Client: What does my starting nanobody look like against its target, a DUF968 domain-containing protein from Vibrio?

Target: MIVTNTFNENLSEESKQNWLSYWNHFNNNEYQFCAEHNCINKHHHGVLVKQTGFSDDRLFVIPLCKEHSANFLNPIELDEKVSVVPAELSL

Starting design: QVKLEESGGGLVQAGRSLRLSCAASEHLSNILIMGWFRQAPGKERESVAVIKPVIGSTSYADSVKGRFTISRDNAKKTLYLQMNSLKPEDTAVYYCAARTFANPDKRSWGQGTQVTVSS

Co-folded model of the target and the binder:
């Protein structure tokens, strides 16, 4: 799965930590690494992304390390074991 | 399943305020999304205000924006709805609802609390 950055809103450090906590609630496998398929760093931020190549505007949450979170200029290919979590669930 | 219990409803004059409470059986950190619905006689149940407790983001129905405020107290495991500038059109049974991270596909409901706004 290939995703693109949605950091147009300049999320705060607290917001990225809260989004990571949100993502962690869905991941019982305790996946502790950055979602980029070649990255071996531990995750530190939850970030909002959308799927590349589709007109679908749905936002997802993924875990990234500090480096990938801070500088997400190119589309990222996700590791196969990473669960994407919808950011916009209705009640 | 999370259990929800509403309180704070009653009869109130138009223009006045009321605060609803919803006590949850679990810590709010376990709740994916939580909020308030209302149902007026002869109408369908409608969303009023919603919060994602972990994120803190909120949303409101257009008819209540600027008048109603959703908030929570994590220590008390309680969700609040502050209803200001009440109108007769706000008369309804108000329901608390939630989905937990453990069971995100199932919406849990409280029993409802009646709010009646008189002219």
């Amino acid at each position: 799965m290939i995703v693109t950055n949605t950091f147009n809103e300049n999320l705060s450090e607290e917001s990225k930590q809260n989004w990571l906590s949100y993502w962690n609630h869905f991941n019982n496998n305790e996946y502790q690494f950055c979602a980029e398929h070649n990255c071996i760093n531990k995750h530190h931020h939850g970030v909002l992304v959308k799927q590349t190549g589709f007109s679908d505007d749905r936002l997802f949450v993924i875990p990234l390390c500090k480096e990938h979170s801070a500088n997400f200029l190119n589309p990222i290919e996700l590791d196969e074991k990473v669960s994407v979590v919808p950011a916009e669930l209705s009640l | 399943q999370v259990k929800l219990e509403e309180s704070g409803g009653g009869l109130v004059q138009a223009g006045r305020s009321l605060r609803l409470s919803c006590a949850a059986s679990e810590h709010l950190s376990n709740i994916l999304i939580m909020g308030w619905f209302r149902q007026a006689p002869g109408k369908e149940r409608e969303s009023v205000a919603v919060i994602k407790p972990v994120i803190g983001s909120t949303s409101y129905a257009d008819s209540v924006k600027g008048r109603f405020t959703i908030s929570r107290d994590n220590a008390k495991k309680t969700l609040y709805l502050q209803m200001n500038s009440l109108k007769p059109e706000d008369t309804a049974v108000y329901y608390c609802a939630a989905r937990t991270f453990a069971n995100p596909d199932k919406r849990s409901w409280g029993q409802g609390t009646q709010v009646t706004v008189s002219s």

Consultant: All structures and binding effects here are computer predictions, not laboratory measurements. Numbering is sequential along each chain, not by an antibody scheme.

The nanobody surrounds the target's last residue, L91, with I33, F37, V50, A97, R99 and R107. R99 and R107 also hydrogen-bond to the backbone of target S90 and L91, respectively. Nearby, binder L32, V54, I55 and F101 lie against a helical patch comprising target N18, W19, Y22, H25 and F26, and binder S29 makes a backbone hydrogen bond to H25.

Client: For the first round, how does binding shift, if at all, with I33R + A97N?

Consultant: Predicted binding shifts sharply downward. I33 in CDR1 and A97 in CDR3 both pack against target L91, and the variant has no reliable pose. Charged and polar groups probably make poor neighbours for that leucine.

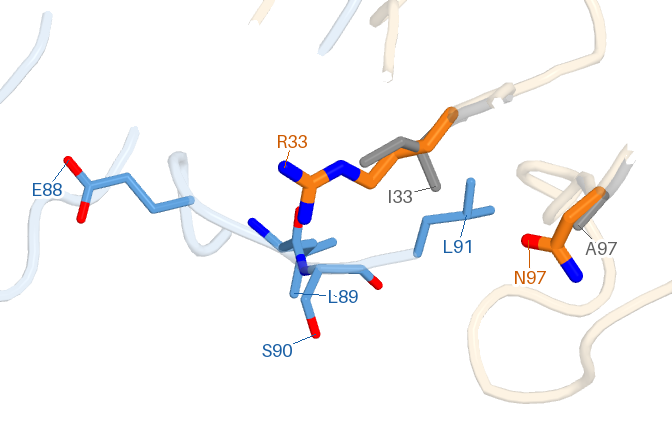
I33R + A97N overlaid on the parent's pose near target E88 to L91, with old side chains gray, new ones orange and target residues blue. In every panel, a dashed line is a polar contact in that particular model; some don't hold up in repeat predictions, and the text doesn't count them.

Client: Does I33V + R99Y strengthen binding?

Consultant: No, predicted binding gets much weaker, and the placement becomes uncertain. Valine offers target S90 and L91 less surface than isoleucine, while tyrosine may be unable to reproduce arginine's bond to the S90 backbone.

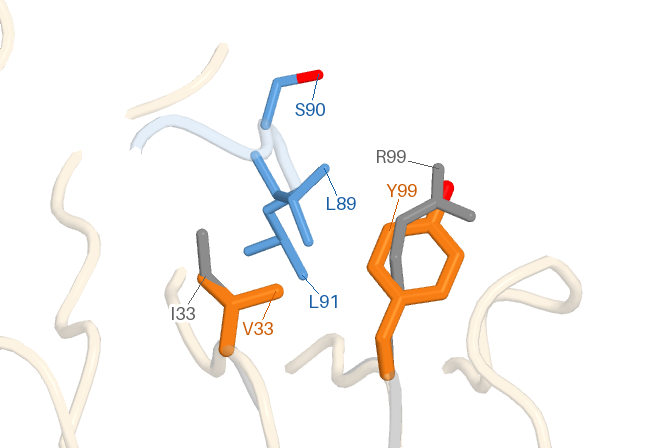
I33V + R99Y overlaid on the parent's pose beside target L89, S90 and L91.

Client: Describe the change in affinity from S29D + R99Q.

Consultant: Predicted affinity falls, with no dependable pose. In the parent sequence, S29 bonds to target H25 and R99 to target S90. Glutamine is shorter than arginine and uncharged, which may matter, but the added aspartate could also be responsible.

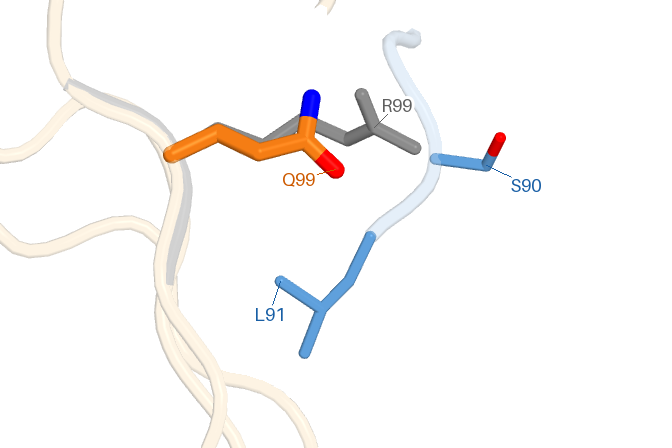
R99Q overlaid on the parent's pose beside target S90 and L91.

Client: After L32Q + A98T, does binding go down?

Consultant: Yes, it is predicted to go down. L32 in CDR1 rests on target Y22, F26 and L89, while A98 in CDR3 only grazes target L91. The variant finds no clear position, so whether the polar glutamine or the branched threonine hurts remains open.

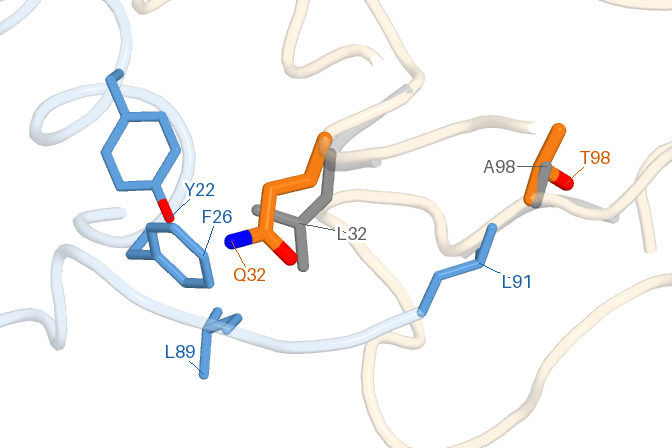
L32Q + A98T overlaid on the parent's pose near target Y22, F26, L89 and L91.

Client: Can you tell me how binding shifts with L32G + I55L?

Consultant: Predicted binding hardly shifts, so the parent sequence stays. Position 32 keeps only a faint touch on target L89, and position 55 in CDR2 leaves target N18, W19 and Y22. The nanobody resettles, with S29 trading target H25 for hydrogen bonds to E14 and N18, which may offset the lost packing.

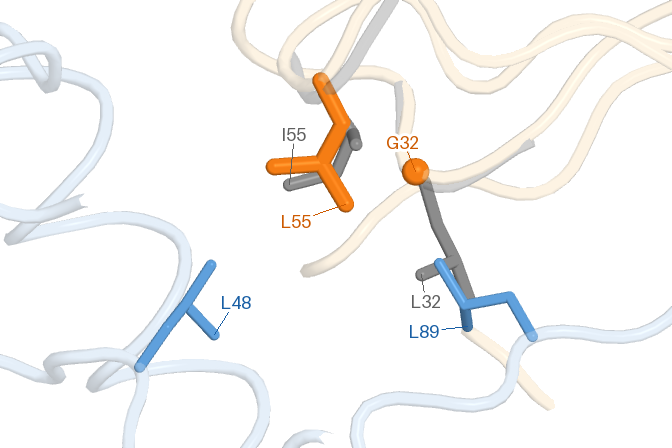
L32G + I55L near target L48 and L89, with the old binder overlaid on the new pose.

Client: Does G35S + A97K make binding stronger?

Consultant: No, predicted binding weakens, and no pose is trustworthy. G35 in CDR1 brushes target L91 and A97 packs against it. Both are tiny, so larger, polar replacements probably crowd the leucine.

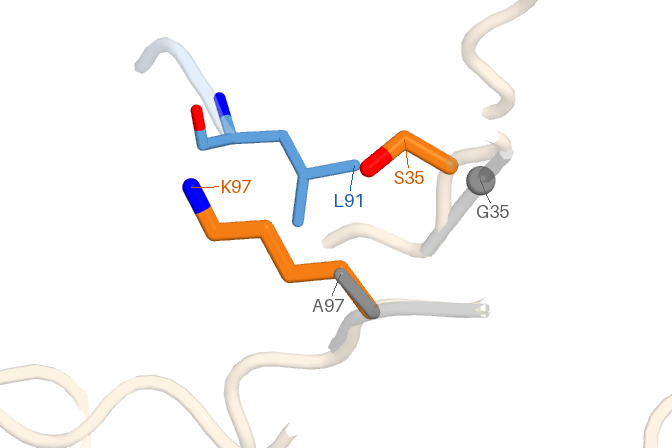
G35S + A97K overlaid on the parent's pose beside target L91.

Client: What happens to affinity with R99K + D105E?

Consultant: Predicted affinity rises greatly, and this becomes the parent sequence. K99 keeps arginine's contacts with target S90 and L91. D105 in CDR3 has no stable contact, whereas the longer E105 hydrogen-bonds to target H25 and packs against H25 and F26. That reach is a plausible explanation, though neither mutation is tried alone.

The pose also moves: S29 exchanges target H25 for E14 and N18, L32 exchanges target F26 for W19, and F101 now lies on target N18 and W19.

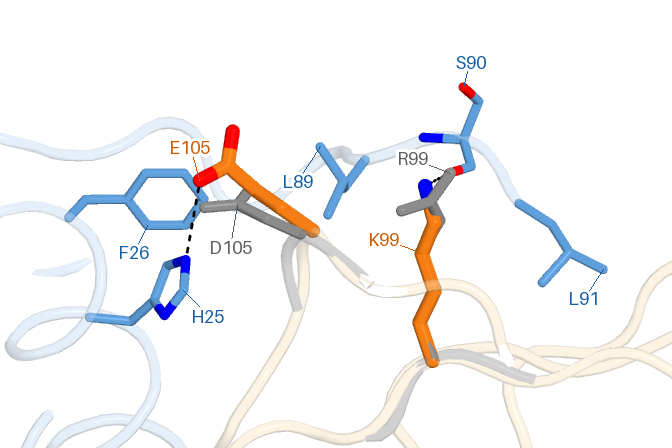
R99K + D105E near target H25, F26 and L89 to L91, with the old binder overlaid on the new pose.

Client: Does binding drop after F101M?

Consultant: Yes, a drop is predicted. Methionine still meets target N18 and W19, but a flexible chain may fit them less well than a flat ring. Despite small gains elsewhere, E105 stops packing on target H25, and R107 loses its bond to the target's L91 backbone.

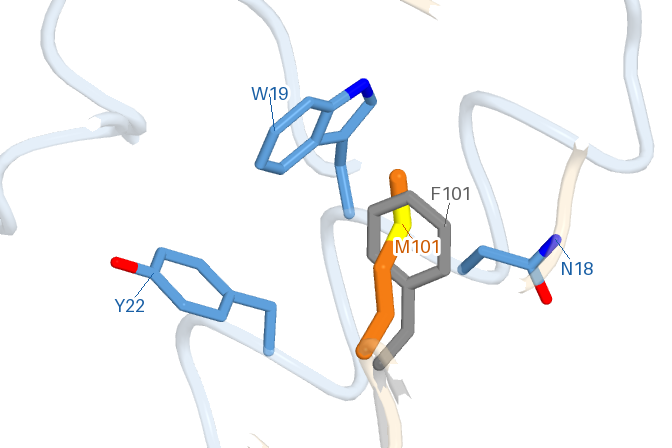
F101M beside target N18, W19 and Y22.

Client: Which way, if any, does binding shift with I33S + K99W?

Consultant: It shifts far downward in the prediction, leaving no credible pose. Serine gives up most of the hydrophobic surface facing target S90 and L91, and a rigid tryptophan seems unlikely to reach the S90 backbone as lysine does.

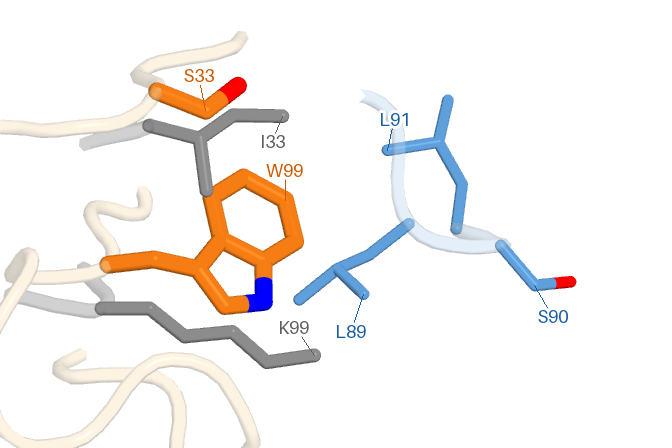
I33S + K99W beside target L89, S90 and L91.

Client: Does N30D + F101W strengthen binding?

Consultant: No, predicted binding is much weaker. N30 in CDR1 skims target E14 and N18, while D30 makes no lasting contact, perhaps repelled by E14. W101 keeps target N18 and W19 and adds Y22, so the contacts alone don't explain so large a loss.

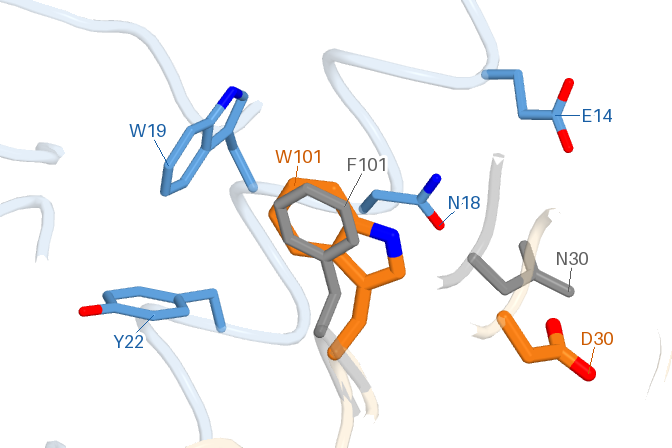
N30D + F101W near target E14, N18, W19 and Y22.

Client: Describe how affinity changes with P104T.

Consultant: Predicted affinity falls steeply, and the pose becomes unreliable. P104 in CDR3 nestles against target Y22, H25 and F26. Proline stacks well on aromatic rings and restrains its loop, and threonine probably sacrifices both benefits.

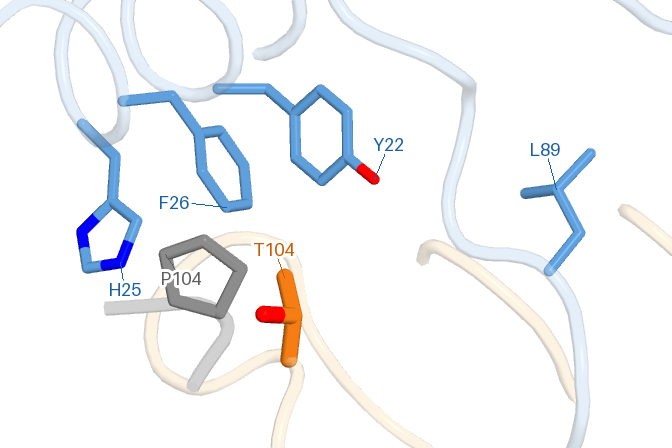
P104T near target Y22, H25, F26 and L89.

Client: After F101M + E105M, is binding lower?

Consultant: Yes, it is predicted to be far lower. Position 101 moves from target N18 and W19 to F7, and position 105 from target H25 and F26 to Y22. S29 also loses target E14. F101M is costly alone, and losing glutamate's hydrogen bond to H25 likely compounds it.

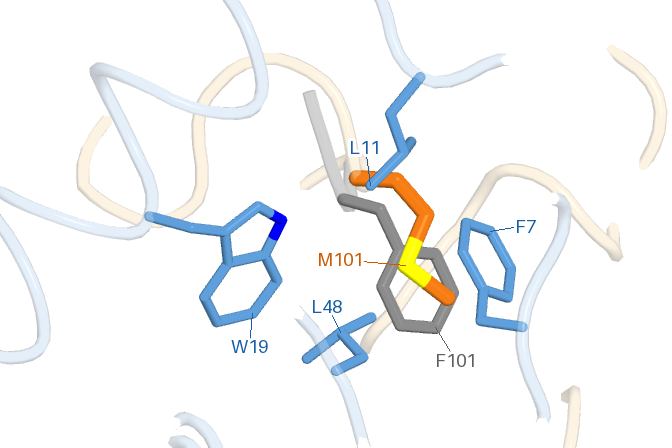
F101M near target F7, L11, W19 and L48, with the old binder overlaid on the new pose.

Client: How does binding shift with M34L + F101T?

Consultant: Predicted binding shifts a long way down, without a settled pose. M34 in CDR1 scarcely meets target L91, but may support the nanobody's core. Threonine is probably too small to cover target N18 and W19 as F101 does.

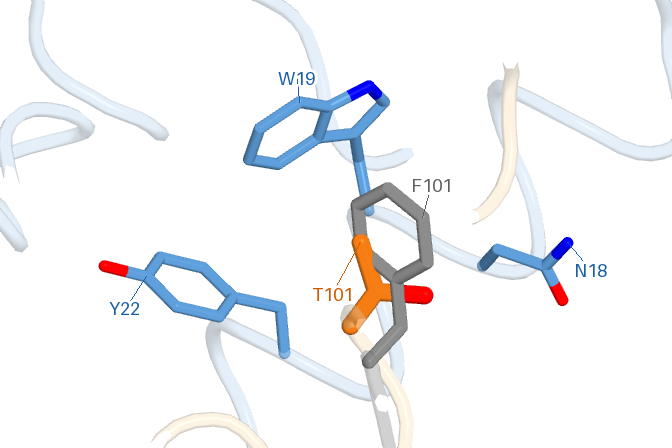
F101T beside target N18, W19 and Y22.

Client: Does K52W strengthen binding?

Consultant: Yes, it strengthens predicted binding and joins the parent sequence. K52 in CDR2 forms a salt bridge with target E88. Tryptophan instead packs against E88 and hydrogen-bonds to the backbone of target L89, apparently a better use of this spot. I55 gains target W19 and A87, and N30 bonds to target N18, although S29 loses target E14.

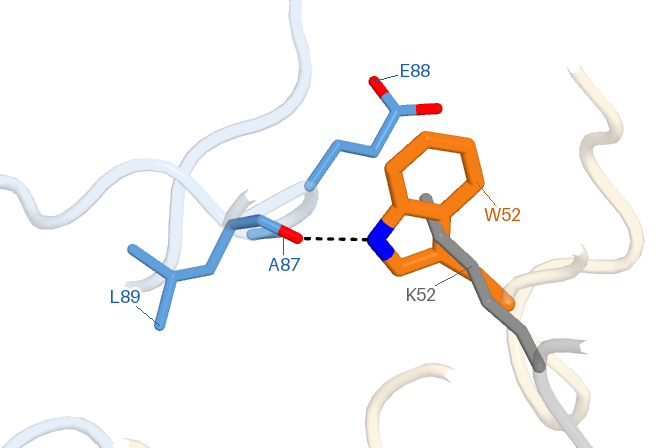
K52W beside target A87, E88 and L89.

Client: Describe the effect of V54L on affinity.

Consultant: Predicted affinity falls. V54 in CDR2 rests on target W19; leucine keeps that contact and adds target S15, but N30 loses its bond to target N18. The extra length may nudge the neighbouring loop out of position.

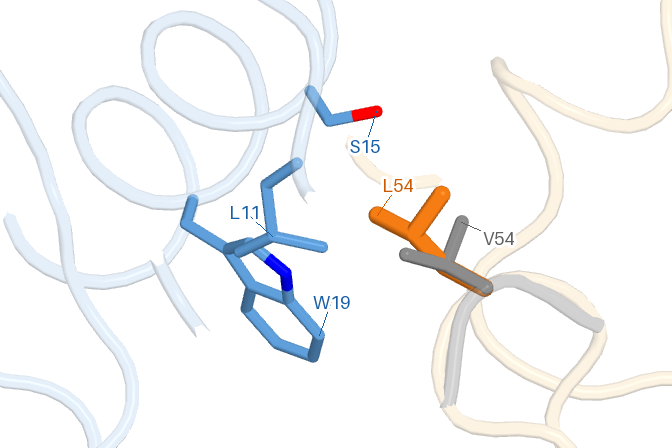
V54L near target L11, S15 and W19.

Client: Does binding go down after W52F + R107V?

Consultant: Yes, predicted binding goes down heavily. F52 packs on target L89 rather than E88, and lacks the ring NH to bond to its backbone. V107 in CDR3 still touches target L91 but loses arginine's backbone bond. I55 and N30 lose contacts too, and new bonds from S29 and A102 apparently cannot compensate.

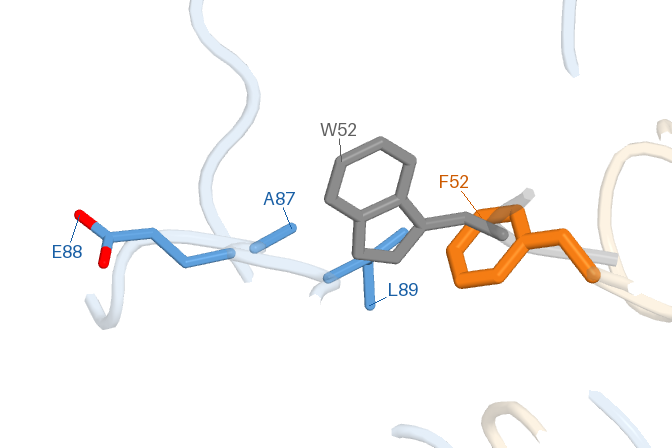
W52F beside target A87, E88 and L89.

Client: How does binding shift, if at all, with V54H + S57T?

Consultant: It is predicted to shift strongly downward. H54 only skims target F7, S15 and W19, where valine packs against W19. T57 in CDR2 loses serine's hydrogen bond to target E88, and N30 loses target N18. Both replacements may be too bulky.

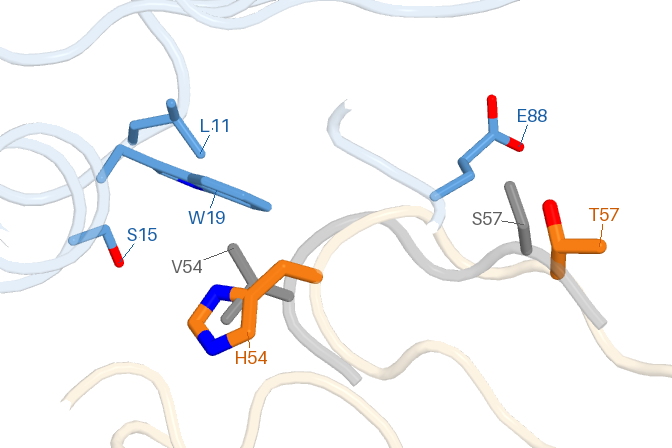
V54H + S57T near target L11, S15, W19 and E88.

Client: Which design comes out best?

Consultant: The one carrying K52W + R99K + D105E. Its predicted binding is far better than the starting design's, and its interface is modelled with confidence.

Final design: QVKLEESGGGLVQAGRSLRLSCAASEHLSNILIMGWFRQAPGKERESVAVIWPVIGSTSYADSVKGRFTISRDNAKKTLYLQMNSLKPEDTAVYYCAAKTFANPEKRSWGQGTQVTVSS

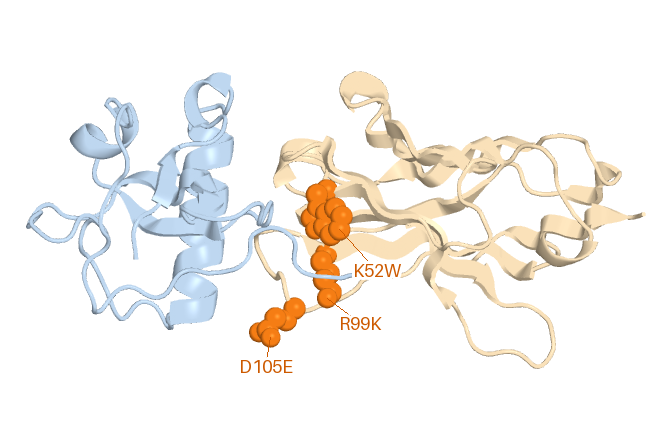
The final complex, with the target pale blue, the binder pale orange and the side chains that differ from the start as orange spheres.

Client: What does this target want from a binder?

Consultant: The predictions favor a snug, nonpolar pocket for target L91, lined by binder I33, F37, V50 and a small A97. They also favor hydrogen bonds to the target's tail backbone, from tryptophan at binder position 52 and long, basic side chains at 99 and 107, with S57 bonding to target E88.

Against the helix, they favor a compact valine at 54 and phenylalanine at 101 on target W19, proline at 104 on target Y22, H25 and F26, and glutamate at 105 reaching target H25.

They argue against polar or bulky groups lining the L91 pocket, aromatics at 99, enlarging 54, and replacing F101 or P104. The evidence is firmest for positions 52, 54, 101 and 104, where single mutations isolate the effect; the rest is inferred from contacts and paired changes.